# Tuning a nanobody against ribosome-binding factor A

Our target is ribosome-binding factor A from a Marinimicrobia bacterium, possibly a single domain of it: MTISINSIKPYKRSTRLSNQIQKILCSIFIKDMLIDNAIISITKVNLSSDIKLANVHISIFTSNNTDPSEILDRIIKEKKEIKYKMGLLLNAKYVPELKFHLDTSMKSYDEINNLLKK

Our starting binder is a nanobody of 125 residues: DVQLVESGGGLVQPGGSLRLSCAASGRIFGIILMGWFRQAPGKEREFVVAIFRRGGTLDAVSLEGRFTISRDNAKNTVYLQINSLRPEDTAVYYCASIIVDYDESSRYGVLNPYWGQGTLVTVSS

Here is the predicted structure of the unmutated complex.
């Protein structure tokens, strides 16, 4: 199967929007590090077919003493504020609702190695 | 835009202890994580321990708690206390940091790594 560059990039509007959302959310988490002792990475964003829901998959790198699910709970608790900030930066007609999912596919020290690569 | 300078390496006997220092200067306000890696001769660089801006720590499980990181915020310095030294701990120890930077063209905040020059720890048997 041959994949054309032009076919990939203009091919799906939802993919373009999900990439925008991913970049914006990354910036919000970096700028508004209200969650101490954690680095939050967005591994993917999946939009629903009607583009009203964004499923945001996150990986949480945190200290030995902190359960990543506790950090996820804090993110969920601030969902309204995160959505509001995203809406200010998102140049789209609709601001989708956010649903956060914990991505446990990577171990903590693999995450720090990836962040510290030269 | 951040400089990390390690010190405290040297020759030590097995069972001894050593304290390494890493002083940060420059754009230190953006540092969110500092830590230590090491590289033994002929081996890949491996994670040792890190400390977050608010004091939470993470260490490599394989090191059995013999490595302790601490921080002096007034001096912008982190310390690595290495206890019960073994010959296999012989390595160059590198200080590293993760800093928040902004990419002007994309309007995103990004996380960038910065590394020190390394300090050699030799444990003679």
């Amino acid at each position: 199967m041959t994949i054309s560059i032009n076919s990939i990039k203009p091919y799906k509007r939802s993919t373009r929007l999900s990439n925008q959302i991913q970049k914006i959310l990354c910036s919000i988490f970096i700028k508004d590090m209200l969650i101490d002792n954690a680095i939050i990475s967005i591994t993917k964003v999946n939009l629903s077919s009607d583009i009203k829901l964004a499923n945001v998959h996150i990986s949480i790198f945190t200290s030995n003493n902190t359960d990543p699910s506790e950090i996820l709970d804090r993110i969920i608790k601030e969902k309204k504020e995160i959505k509001y900030k995203m809406g200010l930066l998102l140049n789209a007609k609709y601001v989708p609702e956010l649903k956060f999912h914990l991505d446990t596919s990577m171990k903590s020290y693999d995450e720090i190695n990836n962040l510290l690569k030269k | 835009d951040v400089q990390l300078v390690e010190s405290g390496g040297g020759l030590v006997q097995p069972g001894g202890s050593l304290r390494l220092s890493c002083a940060a200067s420059g754009r230190i306000f953006g540092i969110i994580l500092m830590g230590w890696f090491r590289q033994a001769p002929g081996k890949e660089r491996e994670f040792v321990v890190a400390i977050f801006r608010r004091g939470g720590t993470l260490d490599a499980v394989s090191l059995e708690g013999r490595f302790t990181i601490s921080r002096d915020n007034a001096k912008n310095t982190v310390y690595l206390q290495i206890n019960s030294l073994r010959p296999e701990d012989t390595a160059v120890y590198y200080c590293a940091s993760i800093i928040v930077d902004y990419d002007e063209s994309s309007r995103y905040g990004v996380l960038n790594p910065y590394w020190g020059q390394g300090t050699l720890v030799t444990v003679s048997s």

Let's look at the site. On the target, a helical stretch carrying Lys23, Ser27, Ile30 and Lys31 leads through a loop at Asp36 to Ala38 into a strand with Ile39 and Ile40. Nearby lie Phe61, the loop from Thr62 to Asn64, and a helix carrying Tyr109, Ile112, Leu115 and Leu116. The nanobody meets this surface with all three CDR loops and part of its framework. Numbering runs sequentially along each chain, with no antibody scheme.

Every structure and binding outcome here is a computed prediction, with no measurement behind it. In each round we mutate the best binder so far, which we call the reference, and we keep the change only if the prediction improves.

## 1. Phe52 to Thr

We begin in the binder's CDR2, where Phe52 rests against the target's Asn37, Ala38, Ile39, Phe61, Thr62 and Ser63. In the model, the Thr variant looks like a worse binder than the reference. It cannot be placed reliably, so we have no new contacts to read. Presumably a small polar side chain cannot cover what the ring covers.

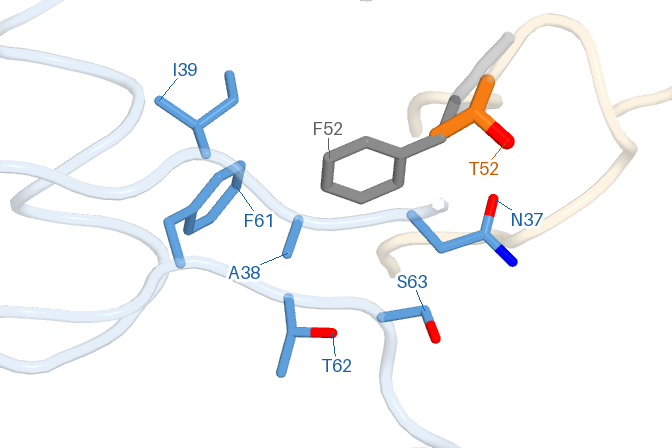
Phe52 (gray) to Thr (orange), overlaid on the earlier pose, with the target's Asn37 to Ile39 and Phe61 to Ser63 in blue. Each close-up shows one of several predicted models, with close polar atoms joined by dashes; some don't hold up in repeat predictions, and the text doesn't count them.

## 2. Leu111 to Tyr

Over in CDR3, the binder's Leu111 touches only the target's Ile30. With Tyr here, predicted binding goes up sharply, and this becomes our reference.

Tyr111 keeps that contact, reaches the target's Ile39 and Leu115, and hydrogen-bonds to the backbone of its Ile40. A ring with a polar tip seems well suited to a greasy patch beside an available backbone group. Elsewhere, binder Gly109 gains a backbone hydrogen bond to target Ser27, while binder Phe52 lets go of target Ile39.

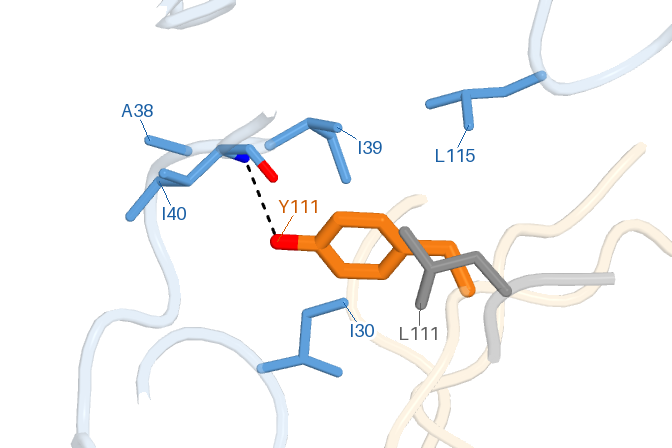
Leu111 to Tyr, with the target's Ile30, Ala38, Ile39, Ile40 and Leu115.

## 3. Gly109 to Ala

Now we add a methyl group to the binder's Gly109, whose backbone bonds to the target's Ser27. The likely effect is that binding gets weaker. Ala keeps the hydrogen bond and adds contact with the target's Ser27, Ile30 and Lys31, so the contacts don't explain the drop. Perhaps the loop needs glycine's backbone freedom, or the space is tight.

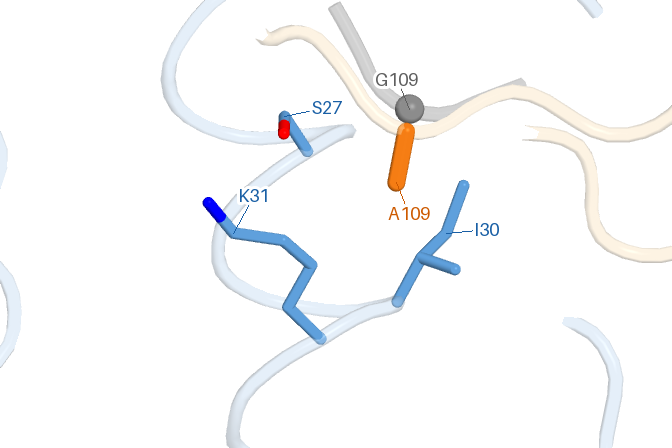
Gly109 to Ala, beside the target's Ser27, Ile30 and Lys31.

## 4. Phe52 to Trp

The binder's Phe52 now lies against the target's Asn37, Ala38 and Phe61 to Ser63, and we enlarge it to Trp. Against the target, this variant shows a predicted loss in affinity. Trp keeps all those partners and adds target Ile39, but binder Leu58 loses touch with target Asn64. The larger ring may be nudging CDR2 out of place.

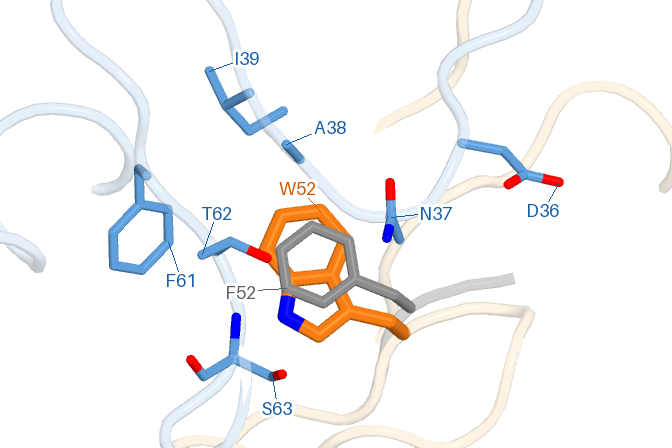
Phe52 to Trp, among the target's Asp36 to Ile39 and Phe61 to Ser63.

## 5. Tyr111 to Phe

The binder's Tyr111 sits against the target's Ile30, Ile39 and Leu115 and bonds to the Ile40 backbone. Phe removes just its hydroxyl. The resulting complex is likely much looser than with the reference, and no dependable pose emerges. Since the ring is unchanged, we can infer that the hydroxyl and its hydrogen bond supply much of tyrosine's advantage.

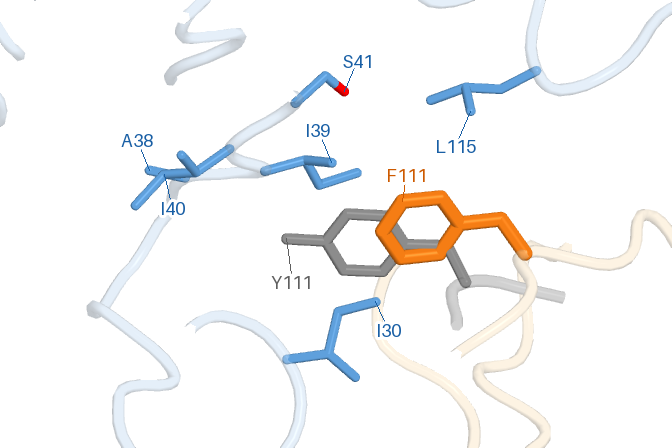
Tyr111 to Phe, near the target's Ile30, Ala38 to Ser41 and Leu115.

## 6. Phe52 to Pro and Val100 to Thr

Here we change two binder residues: Phe52, which covers the target's Asn37, Ala38 and Phe61 to Ser63, and Val100, which touches its Ile30. The double variant looks, in prediction, like a far worse binder than the reference. Its placement is uncertain. Pro removes the ring and constrains the backbone, while Thr puts a hydroxyl at a nonpolar contact. Either could hurt, and we can't separate them.

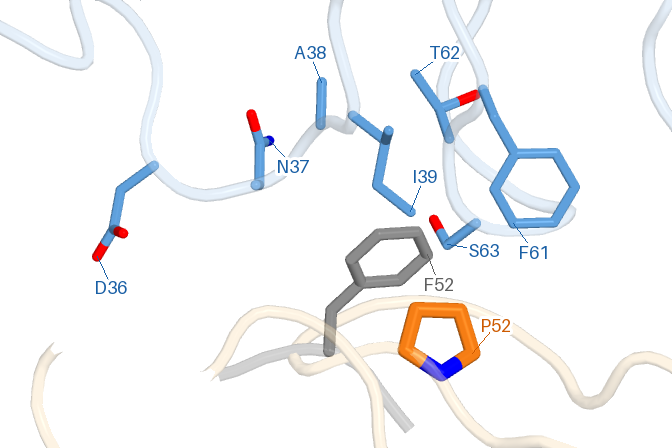
Phe52 to Pro, with the target's Asp36 to Ile39 and Phe61 to Ser63.

## 7. Phe52 to Ile

Next we put a branched hydrophobic side chain in place of the binder's Phe52, over those same two stretches of the target. Computed binding goes down. Ile reaches only the target's Asn37 and Thr62, and binder Leu58 again slips off target Asn64. Being hydrophobic is apparently not enough, and the ring's flat shape seems to matter.

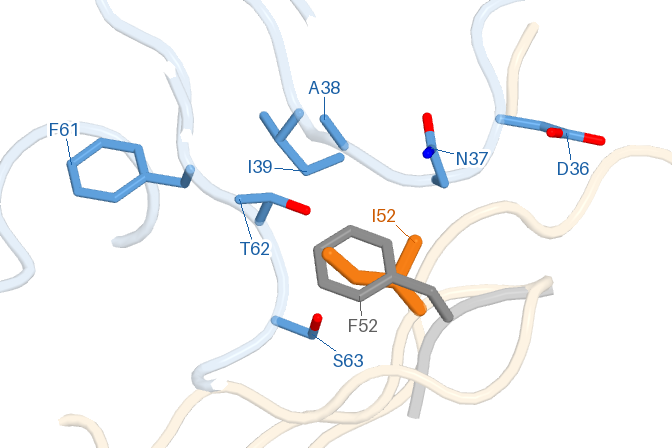
Phe52 to Ile, facing the target's Asp36 to Ile39 and Phe61 to Ser63.

## 8. Arg54 to Ile and Tyr111 to Lys

The binder's Arg54 touches the target's Asp36 and lies near a like charge, the target's Arg74. Binder Tyr111 holds the patch around target Ile39 and the Ile40 backbone. The likely effect of replacing both is that binding gets far weaker. The model finds no trustworthy pose. Trading the ring for a charge on a nonpolar patch is a plausible cause, but Ile54 may contribute too.

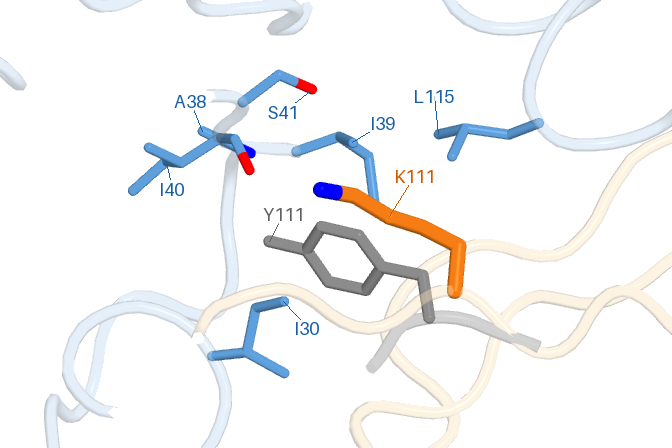
Tyr111 to Lys, overlaid on the earlier pose, with the target's Ile30, Ala38 to Ser41 and Leu115.

## 9. Ile98 to Trp

The binder's Ile98, in CDR3, nestles among the target's Ile39, Leu115 and Leu116. For the Trp variant, the calculation gives a loss in affinity. Trp touches target Ile112 and Leu115 but gives up the other two partners, and binder Ala96 and Pro113 both lose target Leu116. The bulk probably disturbs an already snug cluster.

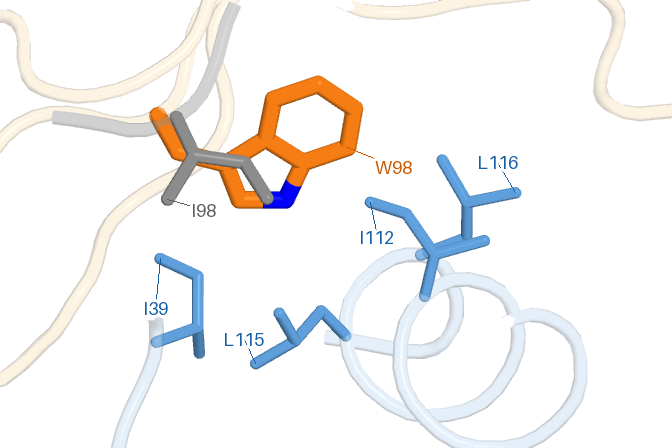
Ile98 to Trp, with the target's Ile39, Ile112, Leu115 and Leu116.

## 10. Tyr111 to Arg

We return to the binder's Tyr111, with its nonpolar contacts and its bond to the target's Ile40 backbone. The complex bearing Arg is likely looser than with the reference. Arg keeps that bond and touches target Ile30, but misses Ile39 and Leu115. This drop is milder than with Phe, which suggests that the hydrogen bond counts heavily and the ring adds to it.

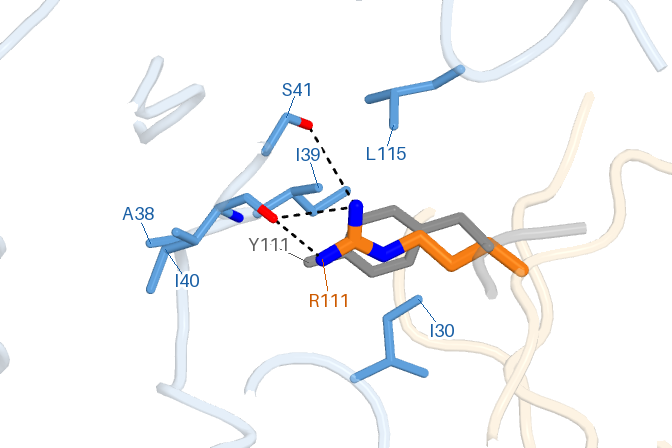
Tyr111 to Arg, against the target's Ile30, Ala38 to Ser41 and Leu115.

## 11. Ile32 to His

In CDR1, the binder's Ile32 contacts the target's Asp36 and Ile39. As modelled, the His variant looks like neither a better nor a worse binder than the reference. His keeps target Asp36, loses Ile39 and hydrogen-bonds to the Ala38 backbone. That may be an even trade, and we stay with Ile.

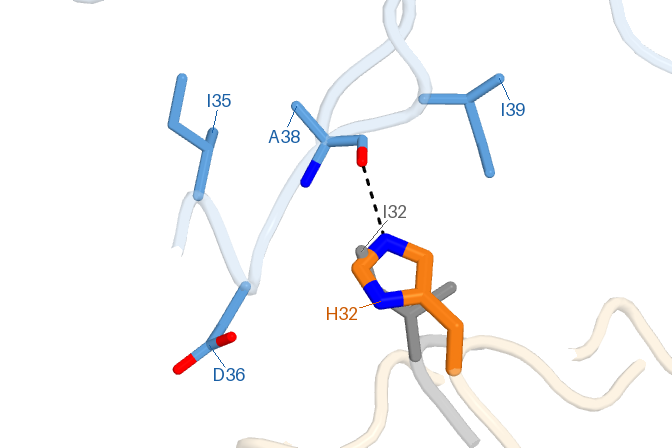
Ile32 to His, beside the target's Ile35, Asp36, Ala38 and Ile39.

## 12. Phe52 to Ile and Tyr111 to Met

This round replaces two binder rings: Phe52, between the target's Asn37 and Thr62 loops, and Tyr111, by its Ile39 and Ile40. Predicted binding falls steeply, and the pose is unresolved. Ile52 alone costs less, so Met111 probably adds to the damage, as we'd expect of a side chain with no hydroxyl to offer the target's backbone.

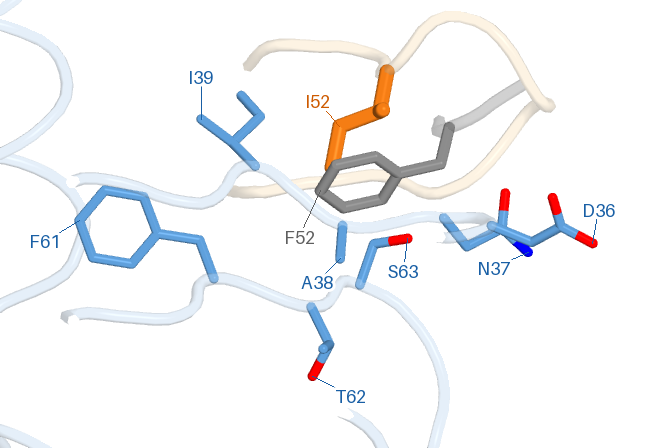
Phe52 to Ile, shown with the target's Asp36 to Ile39 and Phe61 to Ser63.

## 13. Leu58 to Ile and Tyr102 to Arg

The binder's Leu58 leans on the target's Phe61 and Asn64, and its Tyr102 on the target's Lys31. The likely effect of this pair is that binding gets neither stronger nor weaker, so we keep neither mutation.

Ile58 has the same partners as Leu. Arg102 still touches target Lys31 and bonds to the Ile30 backbone, while binder Ile98 loses target Leu115. Both positions may be tolerant, or their effects may cancel.

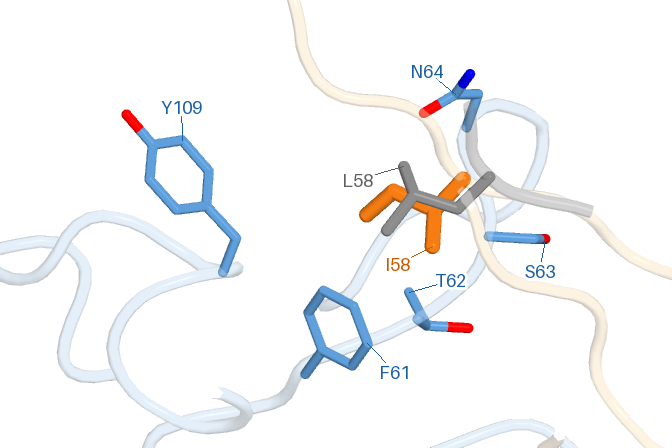
Leu58 to Ile, with the target's Phe61 to Asn64 and Tyr109.

## 14. Tyr108 to Leu

The binder's Tyr108 lies along the target's helix at Lys23, Ile24 and Ser27. The Leu variant gives a predicted gain in affinity and becomes the reference. Leu touches the very same residues, so the contacts don't tell us why. A smaller aliphatic side chain may simply settle more easily against this helix.

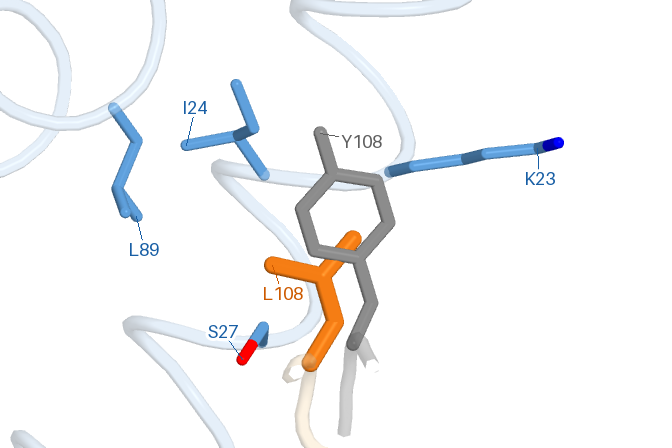
Tyr108 to Leu, next to the target's Lys23, Ile24, Ser27 and Leu89.

## 15. Tyr102 to Glu and Pro113 to Gly

The binder's Tyr102 now only grazes the target's Lys31, while its Pro113 sits against the target's Leu115, Leu116 and Lys118. The complex with both mutations is likely tighter than with the reference, and we carry both forward.

Glu102 forms a salt bridge with target Lys31, which also gains a hydrogen bond from the backbone of binder Arg107. Gly113 just brushes the target's two leucines. The charge pairing is an appealing explanation, but glycine may also relax the loop, and neither mutation is tested alone.

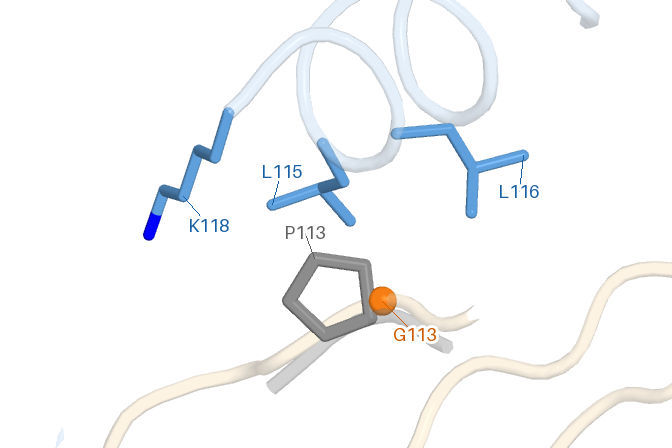
Pro113 to Gly, with the target's Leu115, Leu116 and Lys118.

## 16. Gly109 to Pro and Tyr111 to Leu

The binder's Gly109 bonds to the target's Ser27, and its Tyr111 bonds to the Ile40 backbone while covering Ile30, Ile39 and Leu115. For this double variant, the model indicates a worse binder than the reference.

Pro109 touches target Ser27 and Ile30, and Leu111 touches target Ile30 and Met33, but both hydrogen bonds are gone. So are the links from binder Glu102 and Arg107 to target Lys31, although binder Asp103 gains a salt bridge with target Lys23. CDR3 seems to rearrange, and either mutation could be responsible.

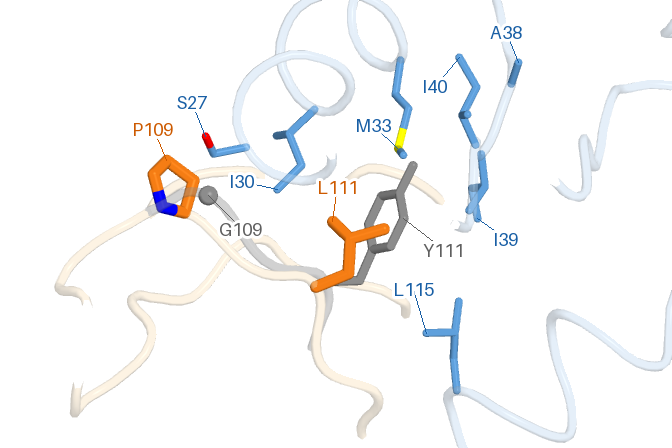
Tyr111 to Leu and Gly109 to Pro, with the target's Ser27, Ile30, Met33, Ala38 to Ile40 and Leu115.

## 17. Phe52 to Asp

We put a negative charge in place of the binder's Phe52, which spans the target's Asn37, Ala38 and Phe61 to Ser63. Expected binding goes down a long way. The nanobody adopts a different pose, with Asp52 touching target Ile39 and bonding to the Ile40 backbone. A short, charged side chain probably cannot support the original arrangement.

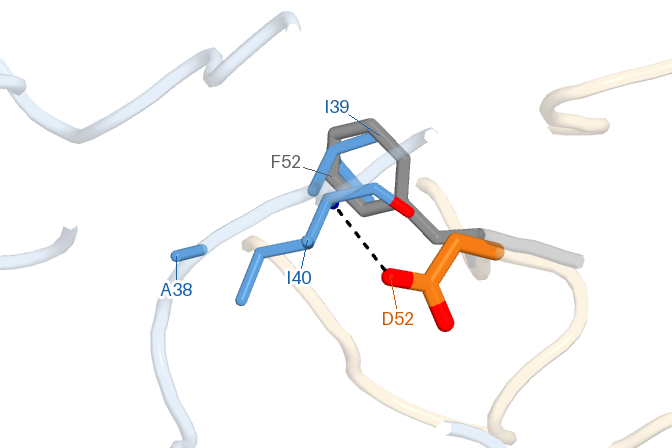
Phe52 to Asp, with the old binder overlaid on the new pose, near the target's Ala38, Ile39 and Ile40.

## 18. Arg54 to Gly

Here we strip the side chain from the binder's Arg54, which touches the target's Asp36. The likely effect is that binding stays about the same, and we retain Arg. Gly54 makes a backbone-to-backbone hydrogen bond with target Asp36. Either that compensates, or the arginine contributes little.

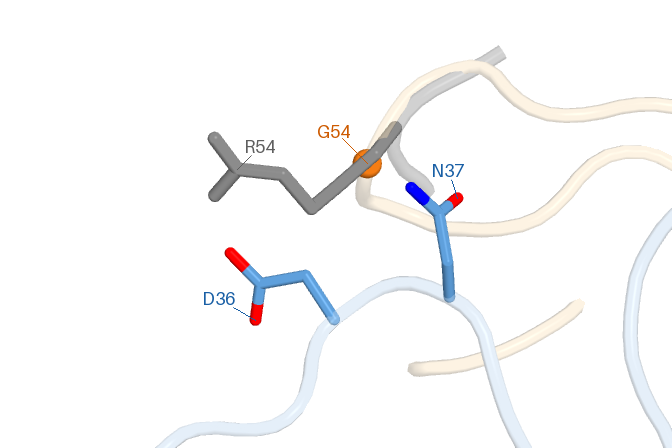
Arg54 to Gly, beside the target's Asp36 and Asn37.

## What this target wants

Our best design comes from round 15 and carries Tyr102 to Glu, Tyr108 to Leu, Leu111 to Tyr and Pro113 to Gly. It is predicted to bind far better than the start, with a confidently modelled interface.

Here is its sequence: DVQLVESGGGLVQPGGSLRLSCAASGRIFGIILMGWFRQAPGKEREFVVAIFRRGGTLDAVSLEGRFTISRDNAKNTVYLQINSLRPEDTAVYYCASIIVDEDESSRLGVYNGYWGQGTLVTVSS

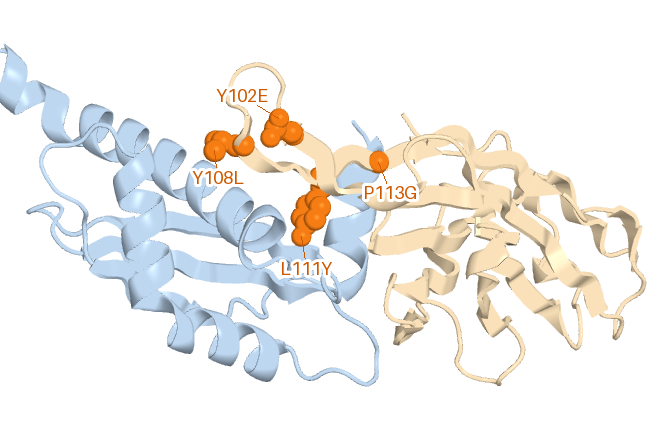
The final complex, with the target in pale blue, the binder in pale orange and the side chains that differ from the start as orange spheres.

The predictions favor two aromatic anchors on the binder. Position 111 does best with Tyr, whose ring covers the target's Ile30, Ile39 and Leu115 while its tip reaches the Ile40 backbone. Position 52 does best with Phe, bridging the target's Asn37 and Thr62 loops.

Around these anchors, the models favor moderate bulk: Ile at binder position 98 against the target's Leu115 and Leu116, Leu at 108 along its Lys23 helix, and Gly at 109 next to its Ser27. Binder Glu102, facing target Lys31, and Gly113 are favored as a pair. Binder positions 32 and 54 each tolerate the one single mutation tried. The framework's Phe37, Phe47 and Trp115 cover the target's helix from Tyr109 to Leu116, though no round tests them.

The predictions argue against removing the hydroxyl or the ring at binder position 111, making 52 smaller, larger or charged, and adding bulk at 98 or 109. On this surface, they favor a side chain that fits over one that merely touches more.